Engineer: The target is a four helix bundle protein from Bacteroidota.

Target sequence: MFDFEKLDVYTVVKDQNNKVIRFLNSNQEIDALLKDYWKKSSLSSVLNLAGGTGRKNTEEKKDFLISARDNIFECASILQTIKDLEWVDEILYQELYEGYEKASKMLLGMYRSYNKREYERQPVPQEENFNL

Starting minibinder: PSPRELARLTQYLRDLIELFEEAVEDYAVFREVARRSRGKRARRAAEDAEELAEEIEELKELILSTIERIAQ

Predicted structure:
């Protein structure tokens, strides 16, 4: 079992990508180049998240999370263009938008968990103990 | 909202509340690290706490707007 398979955020990001792929494959209105770009950005969010779990270096793991979140922002921006051009109905738009917001927030939470772990492994300096 | 949409919004609200709770808990940790540390460690922790305070406000706004959508 891969490390990323244990993460709730991986399920969220992967399921969002699957929804987007299904929508784009069945949609006949959206420009083909825009479809391709959205598919690539969406898949990149999944791959960056998964790839980061394979790094041993915590700073590299965090860099991959930043990249995955950047991909989510790109997708959200494309979704807004698709909505402005009336190529997606309001219900699906809201569902996809909420998915991107949730994914973005979960990726931030994961990023911060690495900082929290580092702080817990490096306790306060000994000098504070001498003042007690 | 339809029963299906209401179910979706309700789950989204639960997810946002969990994210909010985690953020508040992490904020308390980063604030304590910033208070008890010196130099670069204290500055990093304070920056992390400040960014997280902004995130907490965003999560609060999302929670409130989602409650309003459910109530409509």
């Amino acid at each position: 079992m891969f490390d990323f398979e244990k993460l709730d955020v991986y399920t969220v990001v992967k399921d969002q990508n699957n929804k987007v792929i299904r929508f784009l494959n069945s949609n006949q209105e959206i420009d083909a180049l825009l479809k391709d770009y959205w598919k690539k950005s969406s898949l990149s969010s999944v791959l960056n998240l998964a790839g980061g779990t394979g790094r041993k270096n915590t700073e590299e793991k965090k860099d991959f999370l930043i990249s995955a979140r950047d991909n989510i922002f790109e997708c959200a921006s494309i979704l807004q263009t698709i909505k402005d051009l009336e190529w997606v109905d309001e219900i699906l738009y809201q569902e996809l938008y909420e998915g991107y917001e949730k994914a973005s927030k979960m990726l931030l939470g994961m990023y911060r968990s690495y900082n929290k772990r580092e702080y817990e492994r490096q306790p306060v300096p000994q000098e504070e103990n001498f003042n007690l | 909202p339809s029963p299906r949409e209401l179910a979706r919004l309700t789950q989204y609200l639960r997810d946002l509340i969990e994210l909010f709770e985690e953020a508040v808990e992490d904020y308390a940790v980063f604030r304590e690290v910033a208070r008890r540390s010196r130099g670069k460690r204290a500055r990093r922790a304070a920056e992390d706490a400040e960014e997280l305070a902004e995130e907490i406000e965003e999560l609060k706004e999302l929670i409130l707007s989602t409650i309003e959508r459910i109530a409509q």

Analyst: Every structure here is modelled, and every verdict on binding rests on computation rather than measurement.

Engineer: The first step puts aspartate in place of Glu55, on the binder's second helix. What happens?

Analyst: It ranks far lower, so the starting design remains the parent. Glu55 lies against the target's Lys105 and Leu108 and forms a salt bridge with Lys105. Aspartate keeps the charge but is one methylene shorter, so reach may matter. The variant cannot be placed reliably on the target, which leaves that explanation uncertain.

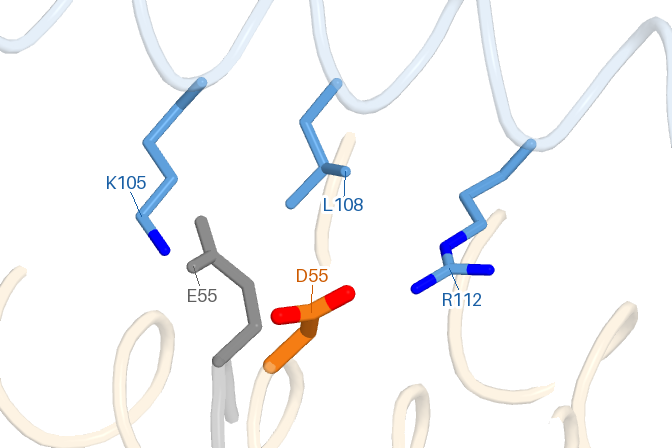
Aspartate in place of Glu55 near Lys105, Leu108 and Arg112, with the old side chain gray, the new one orange and target residues blue. Here and below, any dashes link polar atoms that lie close in one sampled model; the text follows the consensus of the predictions, so the two can differ.

Engineer: What about glutamate in place of Arg8 and asparagine in place of Arg36, both on the first helix?

Analyst: The pair is predicted to be strongly deleterious. Arg8 rests against the target's Glu95 and pairs with Glu98, whereas glutamate brings a negative charge close to Glu95. Asparagine gives up Arg36's contact with the target's Val124. Repulsion is a plausible cause, though neither edit is isolated.

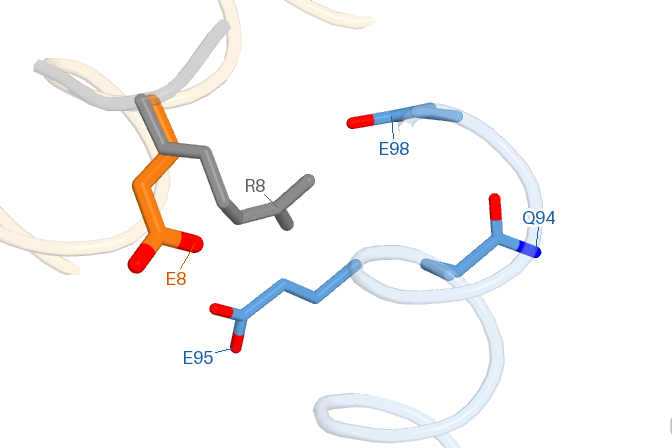
Glutamate in place of Arg8, with the target's Gln94, Glu95 and Glu98.

Engineer: And aspartate in place of Glu51, on the second helix?

Analyst: That is predicted to be neutral, and the parent stays. Neither side chain holds a lasting contact with the target, which probably explains why shortening is tolerated here. The binder's Glu32 comes near the like-charged Glu128 of the target, at no evident cost.

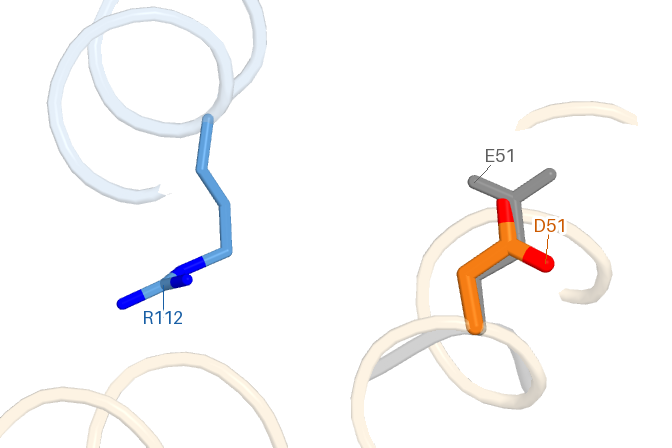
Aspartate in place of Glu51, with the target's Arg112.

Engineer: Suppose we have arginine in place of Phe30, on the first helix, and glutamate in place of Arg69, on the second.

Analyst: This design ranks far lower and has no trustworthy placement on the target. In the parent, Phe30 nestles against the target's Arg112, Lys116 and Tyr119, while Arg69 hydrogen bonds to Gln94 and forms a salt bridge with Glu98. Both edits could set like charges together, but that is an inference from the old contacts.

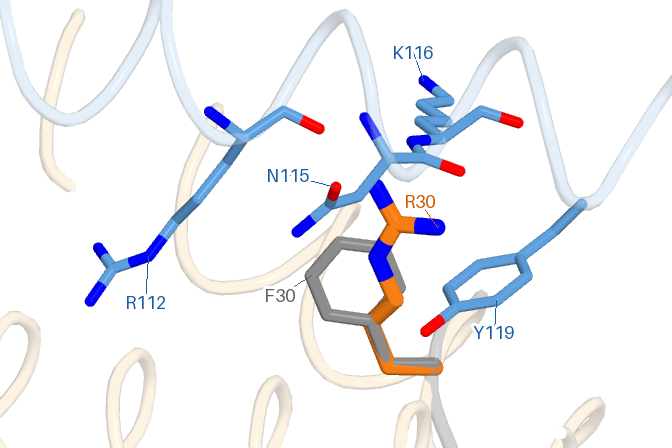
Arginine in place of Phe30, laid onto the parent's pose, with the target's Arg112, Asn115, Lys116 and Tyr119.

Engineer: How does isoleucine in place of Phe30 fare, with lysine in place of Arg36?

Analyst: Together they are expected to reduce affinity. Lysine still reaches the target's Val124, but isoleucine keeps none of the ring's contacts, and the binder's Arg69 loses its hydrogen bond to Gln94. A shorter, branched side chain may be unable to cover the same surface, although the lysine could also contribute.

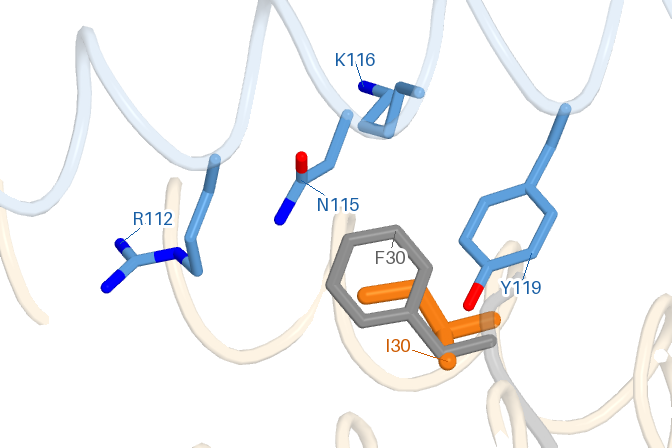
Isoleucine in place of Phe30, with the target's Arg112, Asn115, Lys116 and Tyr119.

Engineer: Next is phenylalanine in place of Val29, on the first helix, with valine in place of Leu52, on the second.

Analyst: This ranks higher and becomes the parent, with both edits carried forward. Val29 meets only the target's Lys116, while phenylalanine spreads across Lys116, Tyr119 and Glu120. Valine at 52 retains leucine's contact with the target's Arg112. A ring can cover both tyrosine and the hydrocarbon stems of charged residues, which may help, but the gain belongs to the pair.

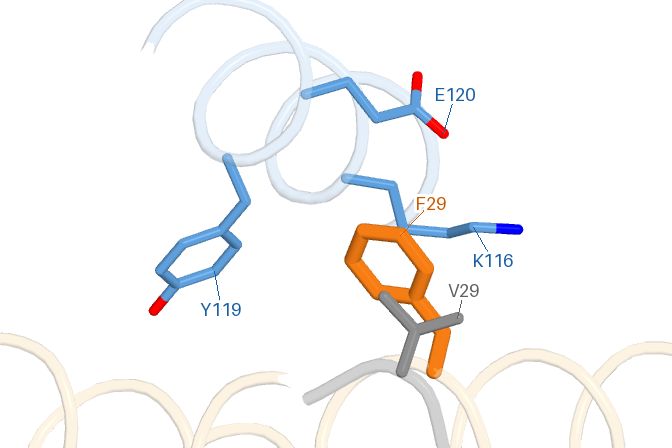
Phenylalanine in place of Val29, with the target's Lys116, Tyr119 and Glu120.

Engineer: What of isoleucine in place of Ala23, on the first helix, and glutamine in place of Ala45, on the second?

Analyst: A large drop in affinity is expected, so both are discarded. Ala23 only grazes the target's Arg112, but Ala45 sits against Tyr119 and hydrogen bonds to it through the backbone. Neither replacement engages the target. The binder shifts, losing the contacts of its Leu19 with Lys105 and Asp26 with Lys116, and Arg41's hydrogen bond to the Tyr119 backbone. Perhaps one or both sites lack room for a larger side chain.

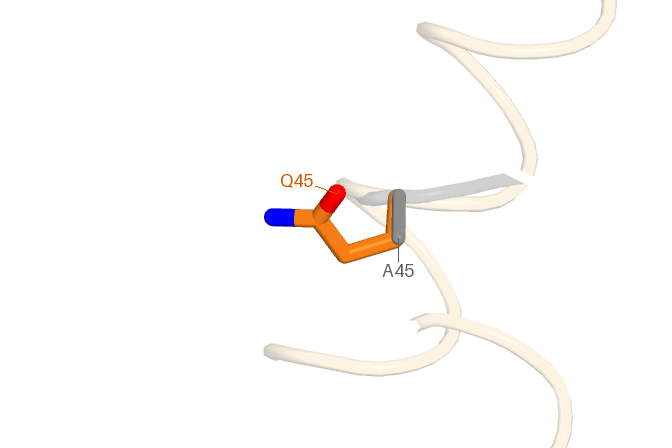
Glutamine in place of Ala45, with the old binder laid onto the new pose and no target residue near enough to draw.

Engineer: And alanine in place of Val33, on the first helix?

Analyst: The ranking is essentially unchanged, and the parent keeps valine. Alanine still touches the target's Tyr119, so a methyl group seems sufficient. Meanwhile, the binder's Arg41 trades hydrogen bonds to the backbone of Tyr119 and Gln122 for one to the backbone of Glu118.

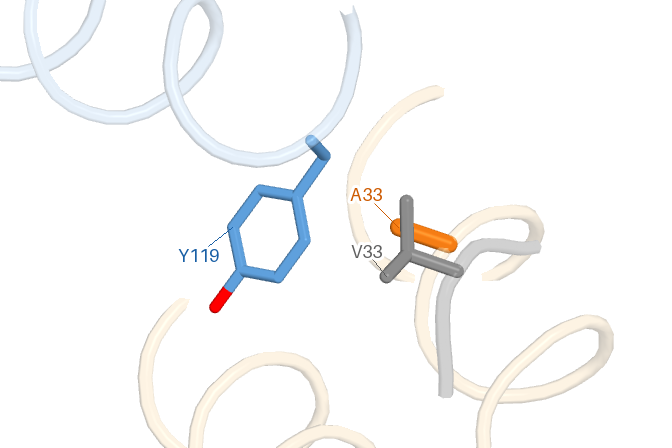
Alanine in place of Val33, with the target's Tyr119.

Engineer: What does glutamine in place of Arg69 do?

Analyst: It is predicted to be neutral and is not adopted. Both the hydrogen bond to the target's Gln94 and the salt bridge with Glu98 disappear. Such interactions at the edge of an interface compete with water, which may be why they add so little.

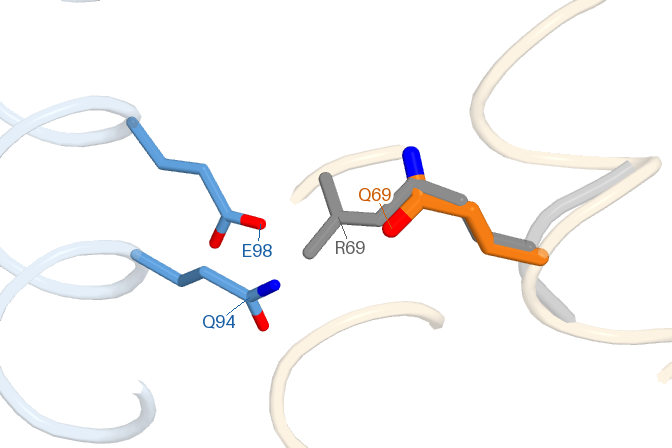
Glutamine in place of Arg69, with the target's Gln94 and Glu98.

Engineer: Then take lysine in place of Arg38, in the binder's loop, with asparagine in place of Arg69.

Analyst: This ranks about level with the parent, which stays. Neither the parent's arginine nor the lysine at 38 holds on to the target. Asparagine, like glutamine, forfeits Arg69's interactions, and the binder's Asp26 no longer nestles against the target's Lys116. Again Arg69 looks dispensable.

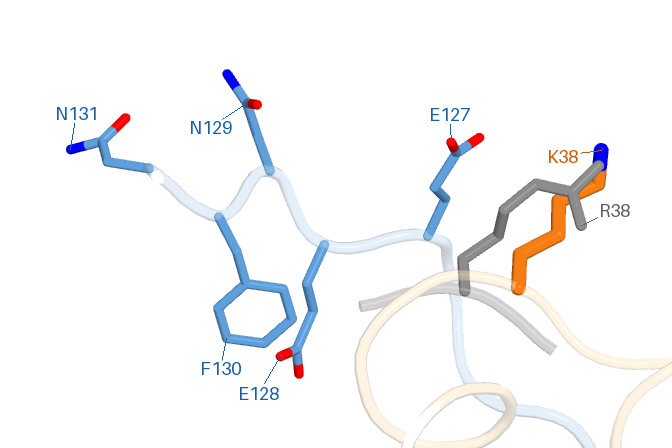
Lysine in place of Arg38, with the target's Glu127 through Asn131.

Engineer: How about methionine in place of Asp26, on the first helix?

Analyst: No real change in affinity is expected, so aspartate remains. Asp26 lies against the target's Arg112 and Lys116 and forms salt bridges with both. Methionine cannot pair with those charges, but it touches both residues and also Ser113. Elsewhere, the binder's Glu51 gains a backbone hydrogen bond to Arg112 and Leu62 reaches Lys105, while Glu55 leaves Leu108. The gains and losses appear to cancel.

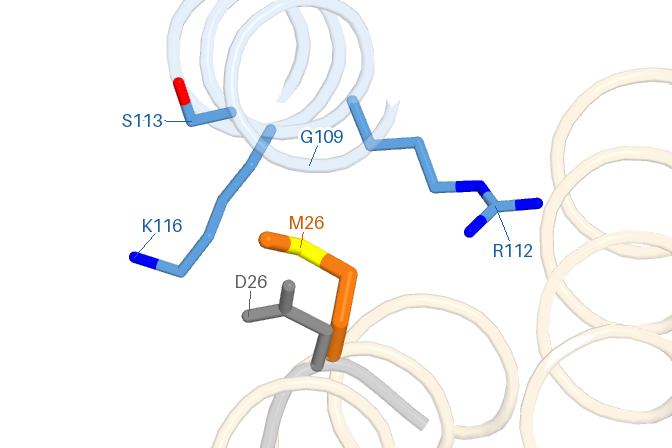
Methionine in place of Asp26, with the target's Gly109, Arg112, Ser113 and Lys116.

Engineer: What follows from tyrosine in place of Leu19, on the first helix, and glycine in place of Glu58, on the second?

Analyst: The combination ranks far lower. Tyrosine keeps leucine's contacts with the target's Lys105 and Met106 and adds Lys102, while glycine removes a salt bridge with Lys105. The binder moves, its Asp15 no longer rests on Lys102, and its Arg41 loses a hydrogen bond to the Gln122 backbone. The ring may crowd the site, or glycine may loosen the helix, and this step cannot separate the two.

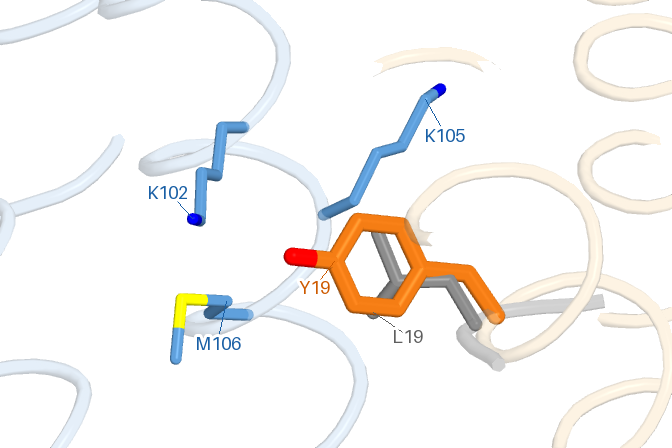
Tyrosine in place of Leu19, with the target's Lys102, Lys105 and Met106.

Engineer: And phenylalanine in place of Tyr12, on the first helix?

Analyst: That edit is predicted to be beneficial and joins the parent. Both rings lie against the target's Glu98, so the contacts do not explain the gain. Only the hydroxyl is removed, and it may be costly to shield that polar group from water here.

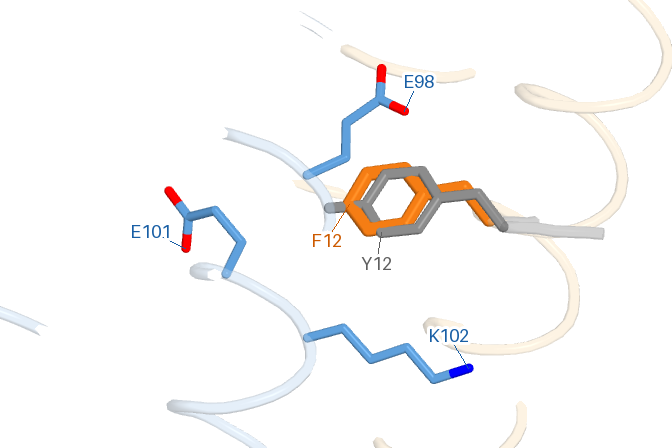
Phenylalanine in place of Tyr12, with the target's Glu98, Glu101 and Lys102.

Engineer: What about tyrosine in place of Glu22 and glutamine in place of Ala23, neighbours on the first helix?

Analyst: The design ranks lower, and neither edit is kept. The original residues just brush the target's Arg112, and their replacements make no persistent contact. The binder's Asp26 also stops resting on Lys116, and its Glu58 loses the salt bridge with Lys105. The added bulk may disturb how the helices sit.

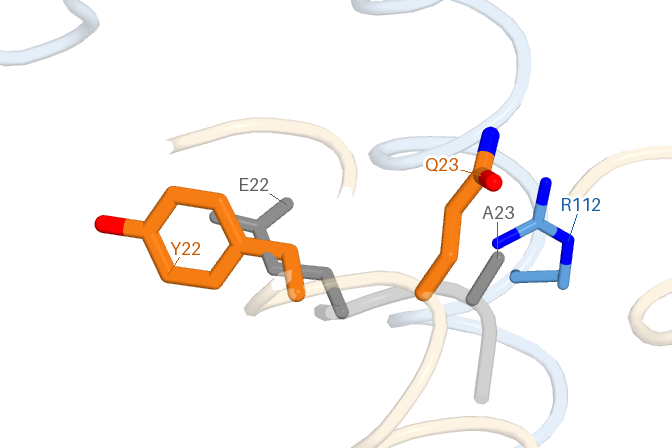
Tyrosine in place of Glu22 and glutamine in place of Ala23, with the target's Arg112.

Engineer: How does alanine in place of Leu19 compare?

Analyst: It is expected to reduce affinity, so leucine stays. Leucine fits against the target's Lys105 and Met106, whereas alanine only skims Lys105 and Arg112. The binder's Glu55 switches its salt bridge from Arg112 to Lys105, Phe12 reaches the target's Glu101, and Glu58 comes close to that same negative charge. Lost hydrophobic contact is the likeliest cause.

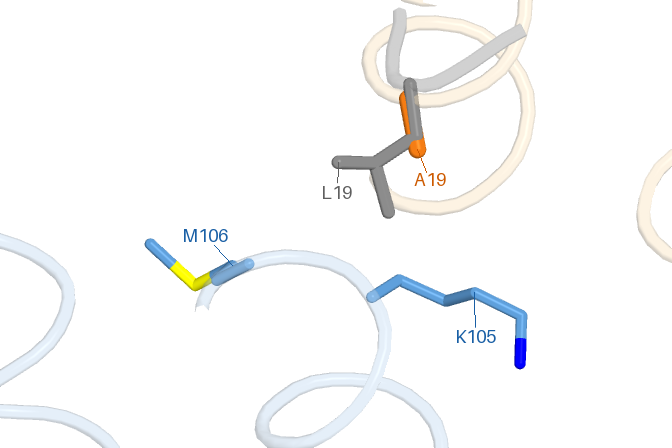
Alanine in place of Leu19, with the target's Lys105 and Met106.

Engineer: And isoleucine in place of Phe12?

Analyst: That is predicted to be strongly deleterious, and the parent stands. Isoleucine still touches the target's Glu98, so the contacts alone do not account for the drop. Since tyrosine also outranks it, a flat aromatic shape seems to matter more than simple hydrophobicity.

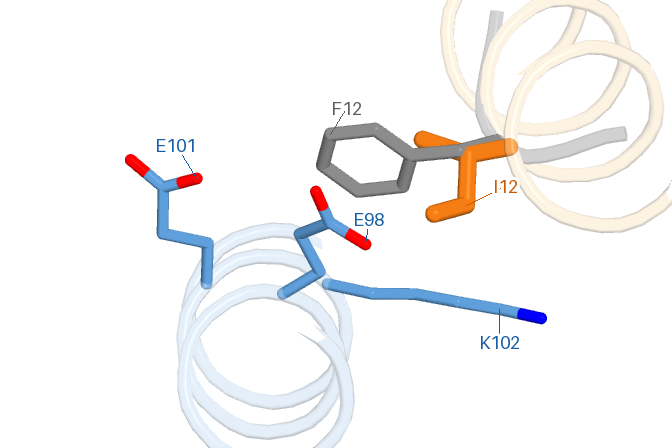
Isoleucine in place of Phe12, with the target's Glu98, Glu101 and Lys102.

Engineer: Which design is best overall?

Analyst: The one with phenylalanine in place of Tyr12, phenylalanine in place of Val29 and valine in place of Leu52. It ranks far higher than the start, and its interface is modelled with confidence.

Final sequence: PSPRELARLTQFLRDLIELFEEAVEDYAFFREVARRSRGKRARRAAEDAEEVAEEIEELKELILSTIERIAQ

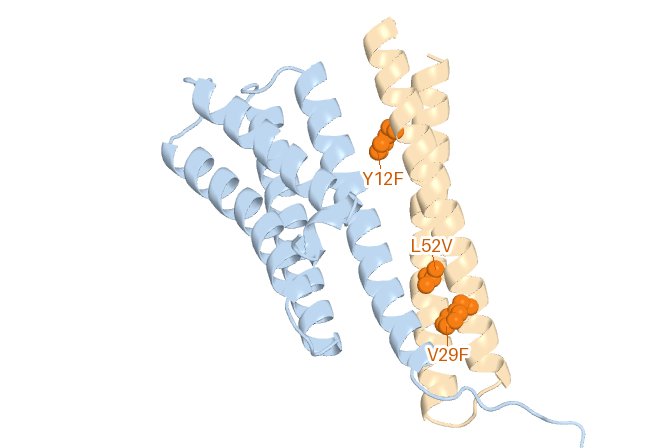
The final complex, with the target pale blue, the binder pale orange and the side chains that differ from the start as orange spheres.

Engineer: So what does this target want from a binder?

Analyst: The predictions favor nonpolar side chains laid along a largely charged surface. That means phenylalanine at binder position 12 against the target's Glu98, and leucine at 19 against Lys105 and Met106. On evidence from paired edits, it also means rings at 29 and 30 around Lys116 and Tyr119, valine at 52 beside Arg112, and small residues at 23 and 45.

Among charged positions, they favor glutamate at 55, within reach of the target's Lys105 or Arg112. Less certainly, they favor arginine at 8 facing Glu95 and Glu98, and glutamate at 58 facing Lys105. Binder positions 26, 33, 38, 51 and 69 tolerate some change, even where a salt bridge is lost.

The things to avoid, by these predictions, are shortening the side chain at 19 or 55, trading the ring at 12 or 30 for isoleucine, adding bulk at 23 and 45, and setting like charges face to face.